The surface this antibody Fv covers is part helix and part strand, with aromatic and aliphatic side chains bordered by charged ones. It belongs to a BRO-N domain-containing protein from Staphylococcus, and the sequence may represent just one domain. All structures and binding outcomes here are computed predictions, and none has been measured.

Target sequence: MIKQIFNDKEIRFIEKEDEYWAVAGDVAKVLGYSHTPHMTRLLDESEKAVHNVVTVKGKQNAVIILEIGIYEAIWNSRRDEAQEF

Starting design: VH: QVQLVQSGAEVKKPGSSVKVSCKASGYTSTRQLINWVRQAPGQGLEWMGRVMPYSGGADYAEKFKKRVTITADKSTSTAYMELSSLRSEDTAVYYCARYDLSSKKAAYWGQGTLVTVSS VL: EIVLTQSPDFQSVTPKEKVTITCSANSAVVFLYWYQQKPDQSPKLWVHGATKLESGVPSRFSGSGSGTDFTLTINSLEAEDAATYYCHHSDFLTSTFGGGTKVEIK

Backbone model:
């Protein structure tokens, strides 16, 4: 798992099947979505999955998205939030 | 096989604009980004920006964002890079490269377009 | 802003000797690539995912590293390996190249 910082916010990346996936909640925070499902429901099913992620509260299932899903989330939110990327 | 074919070399005067095209032939996925990269003589590679032809969204390197416009026409599988207010330091070979979001690699590059800016 | 620093800028190496090229990022990067470029040619993708050789790349090449420090190694230099090598990072925010490393046959 690799962590990258964007505008003082962290995005967690997970390697799965030779691909890097981002934790959707982290991306949603960077992009300014109030609820992660508002971001992810616009994404194709092939671009998202559920993954068991270790958090400060223990292991939890979280939605993860492919890099293409991040680009699509940016363009779907192309208003004010996308400019801060 | 995918092939990226760029428009031909151009000679331009300072202050003018140039628009370079990049046409994809062969198999084309809608899940791709077209990157624009330039290389001044004897220098390294410099990323300028990219477009996602599927959605039309574009990003730019900060250095170029006031002077570059990158677009795509998915009906012709062609991407365009327009650089305005040309200066002599914009003399370079301009490349397009296709980044495939599924494979996470830019394996396909155009042949390059030499743009020469001189008085 | 991600900055990739390659080292060395240039090396002249005796045939069959080992070549080591480093790429250091100023902060952790996920997507790292290596390109080979010969004079008057387009860059060729050589390594993706920091470690995965492209089809047709000789097995004497290897990529290693993660996070901030990455290495491209040529185990035993051949004449056809003389080229400039670039590391490249690209994600949804940024795309940047290292400054390049020119490798010549001594």
């Amino acid at each position: 798992m690799i962590k990258q910082i964007f505008n003082d916010k962290e995005i967690r990346f997970i390697e799965k099947e030779d691909e890097y996936w981002a934790v959707a909640g982290d991306v949603a925070k960077v992009l300014g979505y109030s609820h992660t499902p508002h971001m992810t429901r616009l994404l194709d099913e092939s671009e998202k999955a559920v993954h068991n992620v270790v958090t400060v509260k223990g292991k939890q299932n979280a939605v993860i998205i492919l890099e293409i899903g991040i680009y699509e989330a940016i363009w779907n939110s192309r208003r004010d939030e996308a400019q801060e990327f | 096989q995918v092939q990226l074919v760029q428009s031909g070399a151009e000679v331009k005067k300072p202050g003018s604009s140039v628009k370079v095209s990049c046409k994809a032939s062969g198999y084309t996925s809608t899940r791709q980004l077209i990157n624009w990269v330039r290389q001044a003589p004897g220098q390294g590679l410099e990323w300028m920006g990219r477009v996602m032809p599927y959605s039309g969204g574009a990003d730019y390197a900060e250095k170029f964002k006031k002077r570059v416009t990158i677009t795509a026409d998915k009906s012709t599988s062609t991407a365009y890079m327009e650089l305005s207010s040309l200066r002599s330091e914009d003399t370079a070979v301009y490349y397009c490269a296709r980044y495939d979001l599924s494979s996470k690699k830019a394996a396909y590059w155009g042949q390059g377009t030499l743009v020469t800016v001189s008085s | 802003e991600i900055v990739l620093t390659q080292s060395p800028d240039f090396q002249s190496v005796t045939p069959k000797e080992k070549v080591t090229i480093t790429c250091s990022a100023n902060s952790a990067v996920v997507f790292l690539y290596w390109y080979q470029q010969k004079p008057d040619q387009s860059p060729k993708l050589w390594v993706h995912g920091a470690t995965k050789l492209e089809s047709g790349v000789p097995s004497r090449f290897s990529g290693s590293g993660s996070g901030t420090d990455f290495t491209l190694t040529i185990n035993s230099l051949e004449a056809e390996d003389a080229a400039t090598y670039y590391c490249h990072h690209s994600d949804f925010l940024t795309s940047t190249f290292g400054g390049g490393t020119k490798v010549e046959i001594k």

Numbering runs sequentially along each chain instead of following an antibody scheme. Binder residues are marked heavy or light, and all others belong to the target. Each mutant is made from, and compared with, the best design so far, called the reference.

Q: Light Phe31 rests on target Phe13, Tyr20 and Glu67. Light Phe92 sits among Phe6, Ile11, Ile70, Tyr71 and Ile74, with a backbone hydrogen bond to Tyr71. What do light Phe31Leu and Phe92Leu do together?

A: Predicted binding is about the same, so the reference stays. Light Leu31 keeps only Glu67. Light Leu92 loses Tyr71 but holds its other neighbours, while light Ser90 gains a hydrogen bond to Tyr71. Leucine may preserve enough hydrophobic contact to compensate for the missing rings.

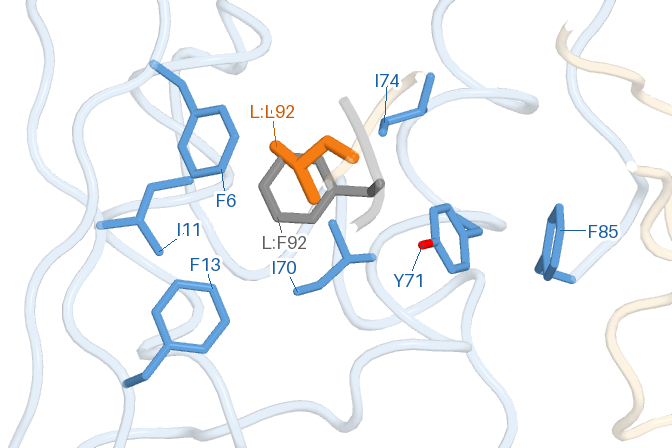
Light Phe92Leu near target Phe6, Ile11, Ile70, Tyr71 and Ile74, with the old side chain gray, the new one orange and the target's residues blue. In every panel, a dashed line is a polar contact in that particular model; the discussion ignores those that don't recur across predictions.

Q: Heavy Gly57 in CDR-H2 grazes target Trp75, and heavy Leu101 in CDR-H3 lies against Ile68 and Tyr71. What follows from heavy Gly57Val with Leu101Ala?

A: Predicted affinity hardly moves, and neither edit is kept. Heavy Val57 settles on Trp75, while heavy Ala101 reaches Ile68 but not Tyr71. The gain and loss may cancel, or both may be minor.

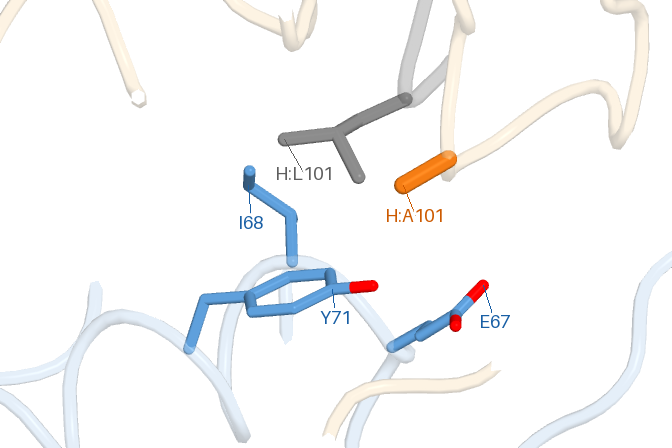
Heavy Leu101Ala beside target Glu67, Ile68 and Tyr71.

Q: Light Ala28 in CDR-L1 skims target Ile2, Lys3 and Gln4, and light Phe92 in CDR-L3 occupies its hydrophobic pocket. How does light Ala28Tyr with Phe92Glu fare?

A: The pair is predicted to impair binding and is dropped. The complex cannot be modelled with confidence, so the new contacts are unknown. Burying a carboxylate among nonpolar side chains is a plausible cost, though the tyrosine could also contribute.

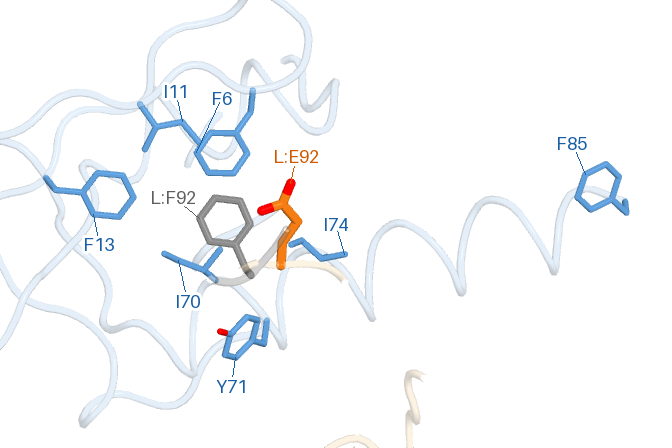
Light Phe92Glu with target Phe6, Ile11, Ile70, Tyr71 and Ile74.

Q: Heavy Ser103 in CDR-H3 makes no consistent contact with the target. What does heavy Ser103Lys do?

A: It is expected neither to help nor to hurt, and the reference stands. The lysine finds no steady partner either, which probably explains the indifference. Elsewhere, light Lys52 loses its salt bridge to target Asp18.

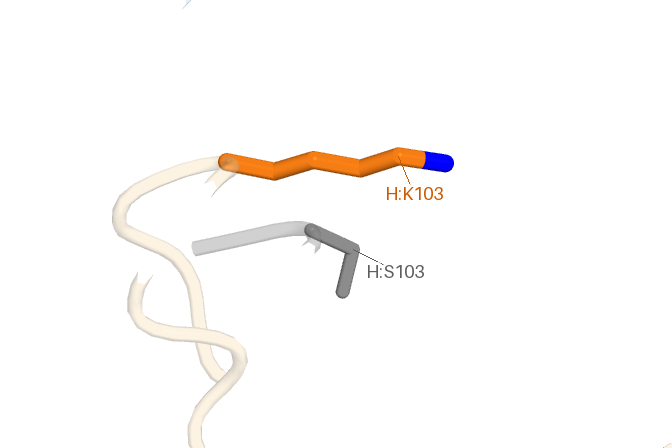
Heavy Ser103Lys, with no target residue near enough to draw.

Q: Heavy Leu101 touches target Ile68 and Tyr71. What happens with heavy Leu101Val alone?

A: Predicted binding stays level, and leucine remains. The shorter valine keeps Ile68 and gives up Tyr71, and light Val30 loses contacts with Ile2 and Gln4. The reach from this position to Tyr71 appears dispensable.

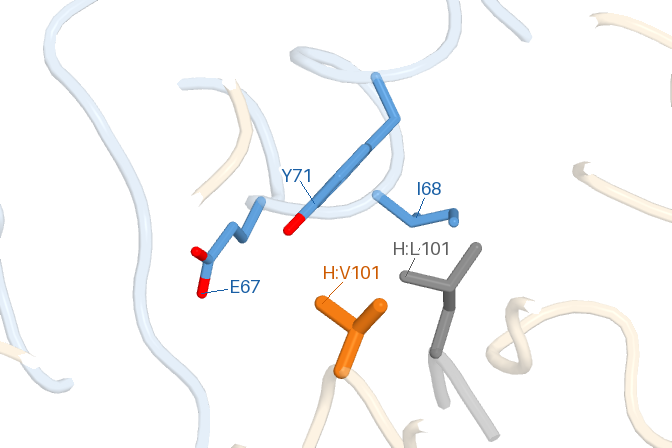
Heavy Leu101Val beside target Glu67, Ile68 and Tyr71.

Q: Heavy Arg31 in CDR-H1 forms salt bridges with target Glu47 and Glu72 and leans on Ile68. Heavy Gly57 just brushes Trp75. What comes of heavy Arg31Gly with Gly57Met?

A: Predicted binding is stronger, and this mutant becomes the reference. Heavy Gly31 gives up both salt bridges, while heavy Met57 reaches Ile74. Added nonpolar contact may outweigh ion pairs that compete with water, but the two edits cannot be judged separately.

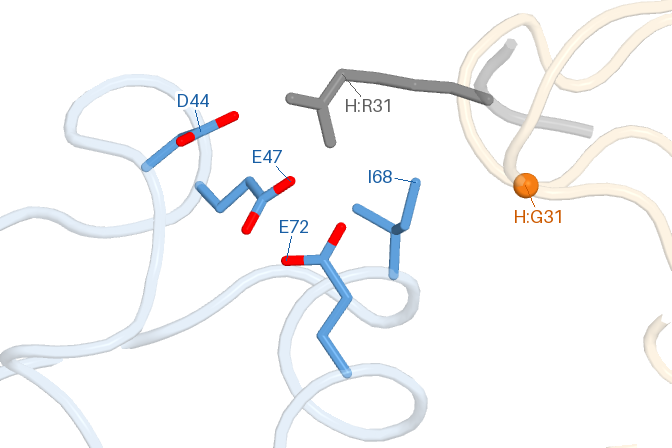
Heavy Arg31Gly near target Asp44, Glu47, Ile68 and Glu72.

Q: Light Val29 in CDR-L1 makes only glancing contact with target Ile2 and Gln4. What is the effect of light Val29Ile?

A: The edit is predicted to improve binding and is carried forward. Isoleucine touches the same two residues just as faintly, so the contacts do not explain the gain.

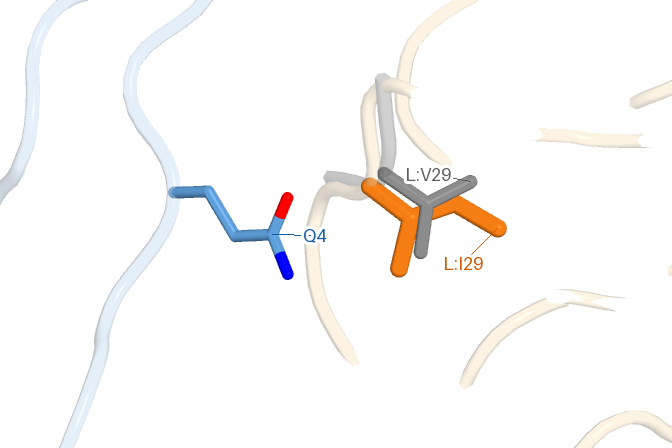
Light Val29Ile next to target Gln4.

Q: Light Ile29 skims target Ile2 and Gln4, while light Phe92 contacts Phe6, Ile11, Val30, Ile70, Tyr71 and Ile74 of the target. What about light Ile29Trp with Phe92Ala?

A: Predicted affinity is far lower, and both edits are discarded. Light Trp29 meets Phe6, but light Ala92 retains only Tyr71 and Ile74. The binder shifts, and heavy Met57 leaves Ile74. An emptied pocket is a likely cause, though the bulky tryptophan may also displace the binder.

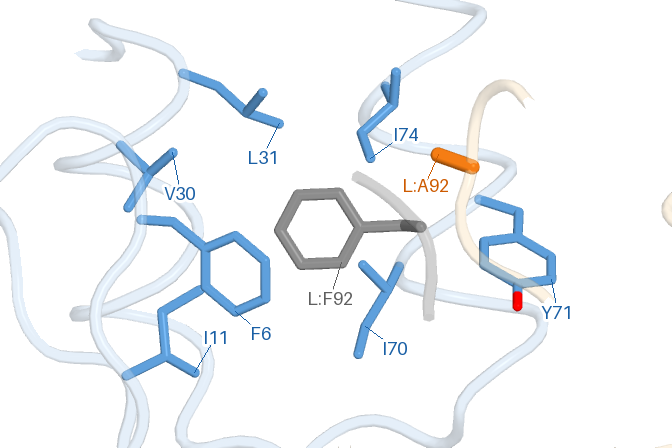
Light Phe92Ala among target Phe6, Ile11, Val30, Ile70, Tyr71 and Ile74.

Q: In the reference, heavy Met57 lies across target Ile74, Trp75 and Arg78, and light Ile29 grazes Ile2 and Gln4. What do heavy Met57Gly and light Ile29Val do?

A: Together they are expected to hurt, so the reference holds. Heavy Gly57 merely brushes Trp75, and light Val29 brushes Gln4. The binder moves, and heavy Tyr99 loses its hydrogen bond to Glu67. Methionine may help anchor the helix, although this pair also undoes the earlier edit at light 29.

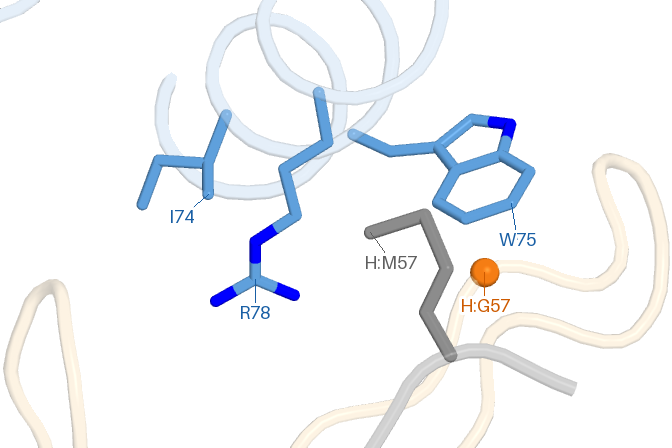
Heavy Met57Gly beside target Ile74, Trp75 and Arg78.

Q: Heavy Gly31 scarcely reaches target Ile68, and heavy Tyr54 in CDR-H2 scarcely reaches Trp75. How does heavy Gly31Lys with Tyr54Glu compare?

A: Predicted affinity is higher, making this the new reference. Heavy Lys31 lies against Ile68 and forms a salt bridge with Glu72, while heavy Glu54 has no steady partner. Heavy Asp59 also gains a salt bridge to Arg78. A positive charge plausibly suits the acidic patch, but the lysine's share of the gain is not isolated.

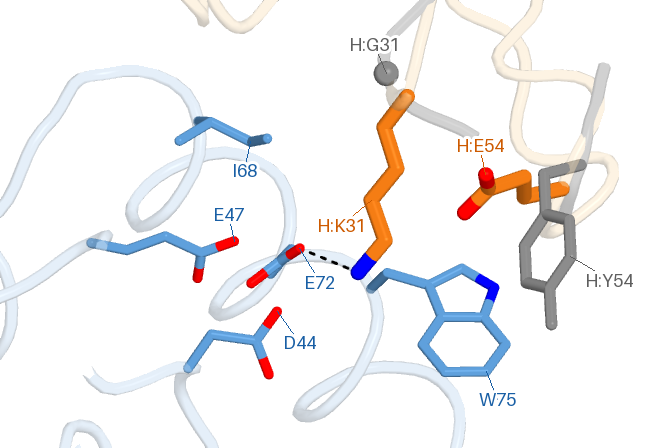
Heavy Gly31Lys and Tyr54Glu with target Asp44, Glu47, Ile68, Glu72 and Trp75.

Q: Heavy Leu101 rests on target Ile68 and Tyr71, and light Phe92 fills its pocket and bonds to Tyr71 through the backbone. What results from heavy Leu101Phe with light Phe92Leu?

A: Predicted binding is weaker, and the pair is set aside. Heavy Phe101 adds contact with Glu67, but light Leu92 loses target Ile11, Val30 and Tyr71. Leucine was tolerated at light 92 in an earlier pairing, so the cost may come from the larger ring at heavy 101 or from the changed surroundings.

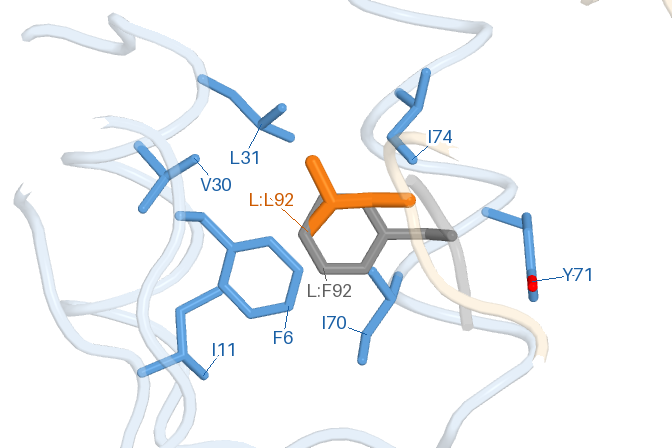
Light Phe92Leu among target Phe6, Ile11, Val30, Ile70, Tyr71 and Ile74.

Q: Heavy Lys31 touches target Ile68 and pairs with Glu72. Heavy Ser55 in CDR-H2 sits against Trp75 and hydrogen-bonds to it. What do heavy Lys31Arg and Ser55Trp bring?

A: They leave predicted affinity about where it was and are not adopted. Heavy Arg31 keeps Ile68 and the salt bridge, suggesting that either basic residue can serve. Heavy Trp55 touches Trp75 without the hydrogen bond.

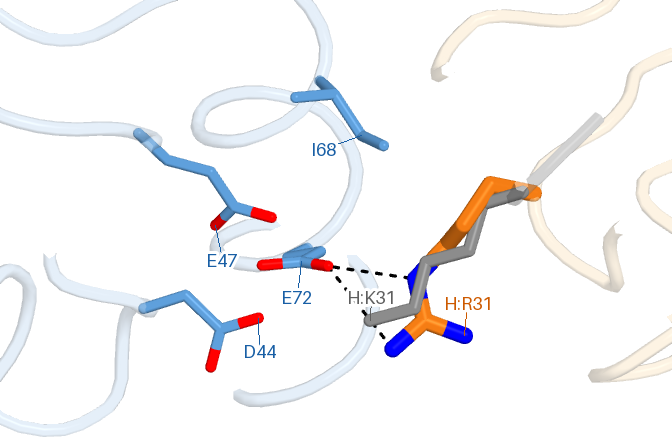
Heavy Lys31Arg near target Asp44, Glu47, Ile68 and Glu72.

Q: Heavy Ser55 bonds to target Trp75, and light Ile29 lies at the fringe of Ile2 and Gln4. What happens with heavy Ser55Asn and light Ile29Val?

A: No clear change in binding is predicted, so the reference stays. Heavy Asn55 meets Trp75 without bonding to it, and light Val29 keeps the same faint contacts. Isoleucine's earlier advantage may depend on context, or the asparagine may offset its loss.

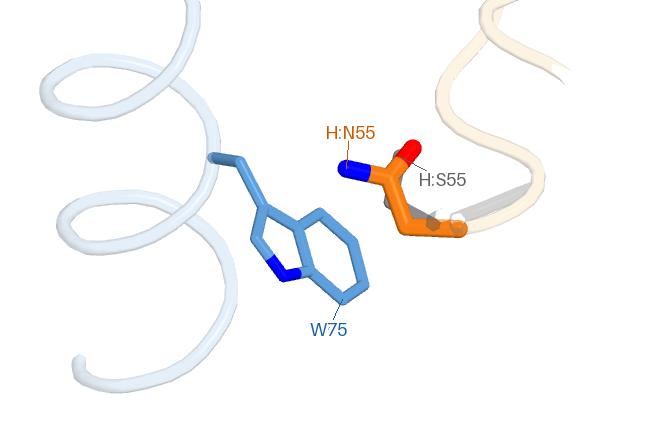
Heavy Ser55Asn beside target Trp75.

Q: Heavy Ser55 both touches and hydrogen-bonds to target Trp75. What does heavy Ser55Phe do by itself?

A: Predicted binding is much the same, and serine is retained. The ring lies against Trp75, while heavy Met57 loses Ile74 and heavy Arg50 loses its packing against Tyr71. Extra bulk here seems to rearrange contacts without a net gain.

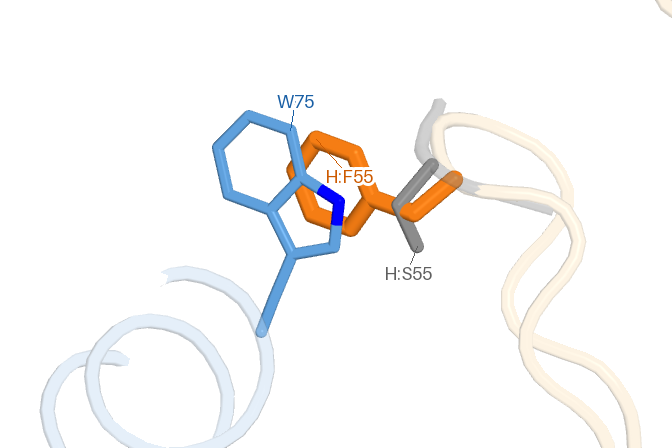
Heavy Ser55Phe beside target Trp75.

Q: In CDR-H3, heavy Ser102 grazes target Ile68, and heavy Lys104 forms a salt bridge with Glu19. How does heavy Ser102Thr with Lys104Ser fare?

A: The pair is expected to help, and both edits enter the reference. Heavy Thr102 still only grazes Ile68. Heavy Ser104 trades the salt bridge for a hydrogen bond to Glu67, against which heavy Tyr99 now also packs. A short polar side chain may let the loop settle closer to the helix, though the threonine could contribute.

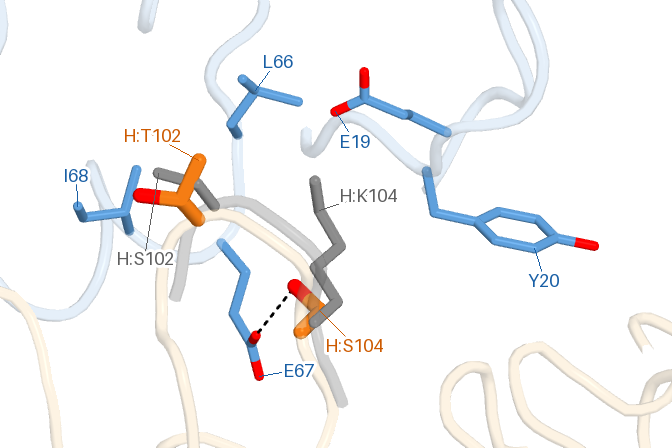
Heavy Lys104Ser and Ser102Thr with target Glu19, Tyr20, Glu67 and Ile68.

Q: Heavy Lys31 now pairs with target Asp44 and Glu47 and leans on Ile68, while heavy Ser104 bonds to Glu67. What follows from heavy Lys31Ser with Ser104Lys?

A: These edits are predicted to impair binding and are not kept. Heavy Ser31 loses the salt bridges and barely reaches Ile68, and heavy Lys104 turns from Glu67 back to Glu19. Either loss could be responsible, since each edit removes a feature of an earlier gain.

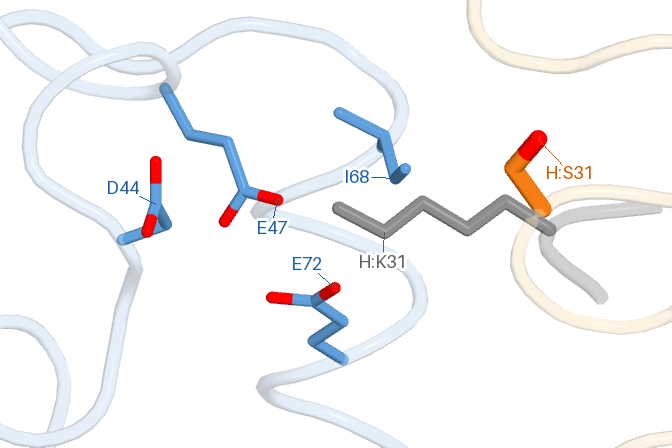
Heavy Lys31Ser near target Asp44, Glu47, Ile68 and Glu72.

The best design overall carries heavy Arg31Lys, Tyr54Glu, Gly57Met, Ser102Thr and Lys104Ser, plus light Val29Ile. Its predicted binding is far stronger than that of the starting design, and its interface is modelled with confidence.

Final design: VH: QVQLVQSGAEVKKPGSSVKVSCKASGYTSTKQLINWVRQAPGQGLEWMGRVMPESGMADYAEKFKKRVTITADKSTSTAYMELSSLRSEDTAVYYCARYDLTSSKAAYWGQGTLVTVSS VL: EIVLTQSPDFQSVTPKEKVTITCSANSAIVFLYWYQQKPDQSPKLWVHGATKLESGVPSRFSGSGSGTDFTLTINSLEAEDAATYYCHHSDFLTSTFGGGTKVEIK

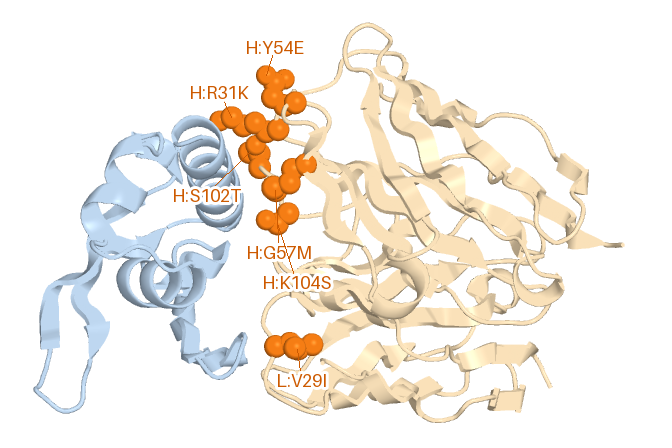
The whole final complex, with the target pale blue, the binder pale orange and the side chains that differ from the start as orange spheres.

The predictions favor a binder that grips the target helix from Glu67 to Arg78 and the strands beside it. The pocket around Phe6, Ile11, Ile70 and Ile74 suits a large hydrophobic residue at light 92, with phenylalanine the safest choice. Heavy Leu33, Arg50 and Leu101 surround Tyr71, and a long nonpolar side chain at heavy 57 covers Ile74 and Trp75. Light Val30 and Phe31 cover the strands, supported by isoleucine at light 29, whose benefit is unexplained.

Around this core, the models favor a basic residue at heavy 31 facing the acidic patch, though glycine is tolerated. They also favor a small hydrogen-bonding residue at heavy 104 for Glu67, and pair heavy Asp59 with Arg78. Extra bulk at heavy 55 and a positive charge at heavy 103 bring no predicted gain. The changes to avoid, each seen only alongside another edit, are chiefly a charged or tiny residue at light 92, large rings at light 28, light 29 or heavy 101, and a return to glycine at heavy 57.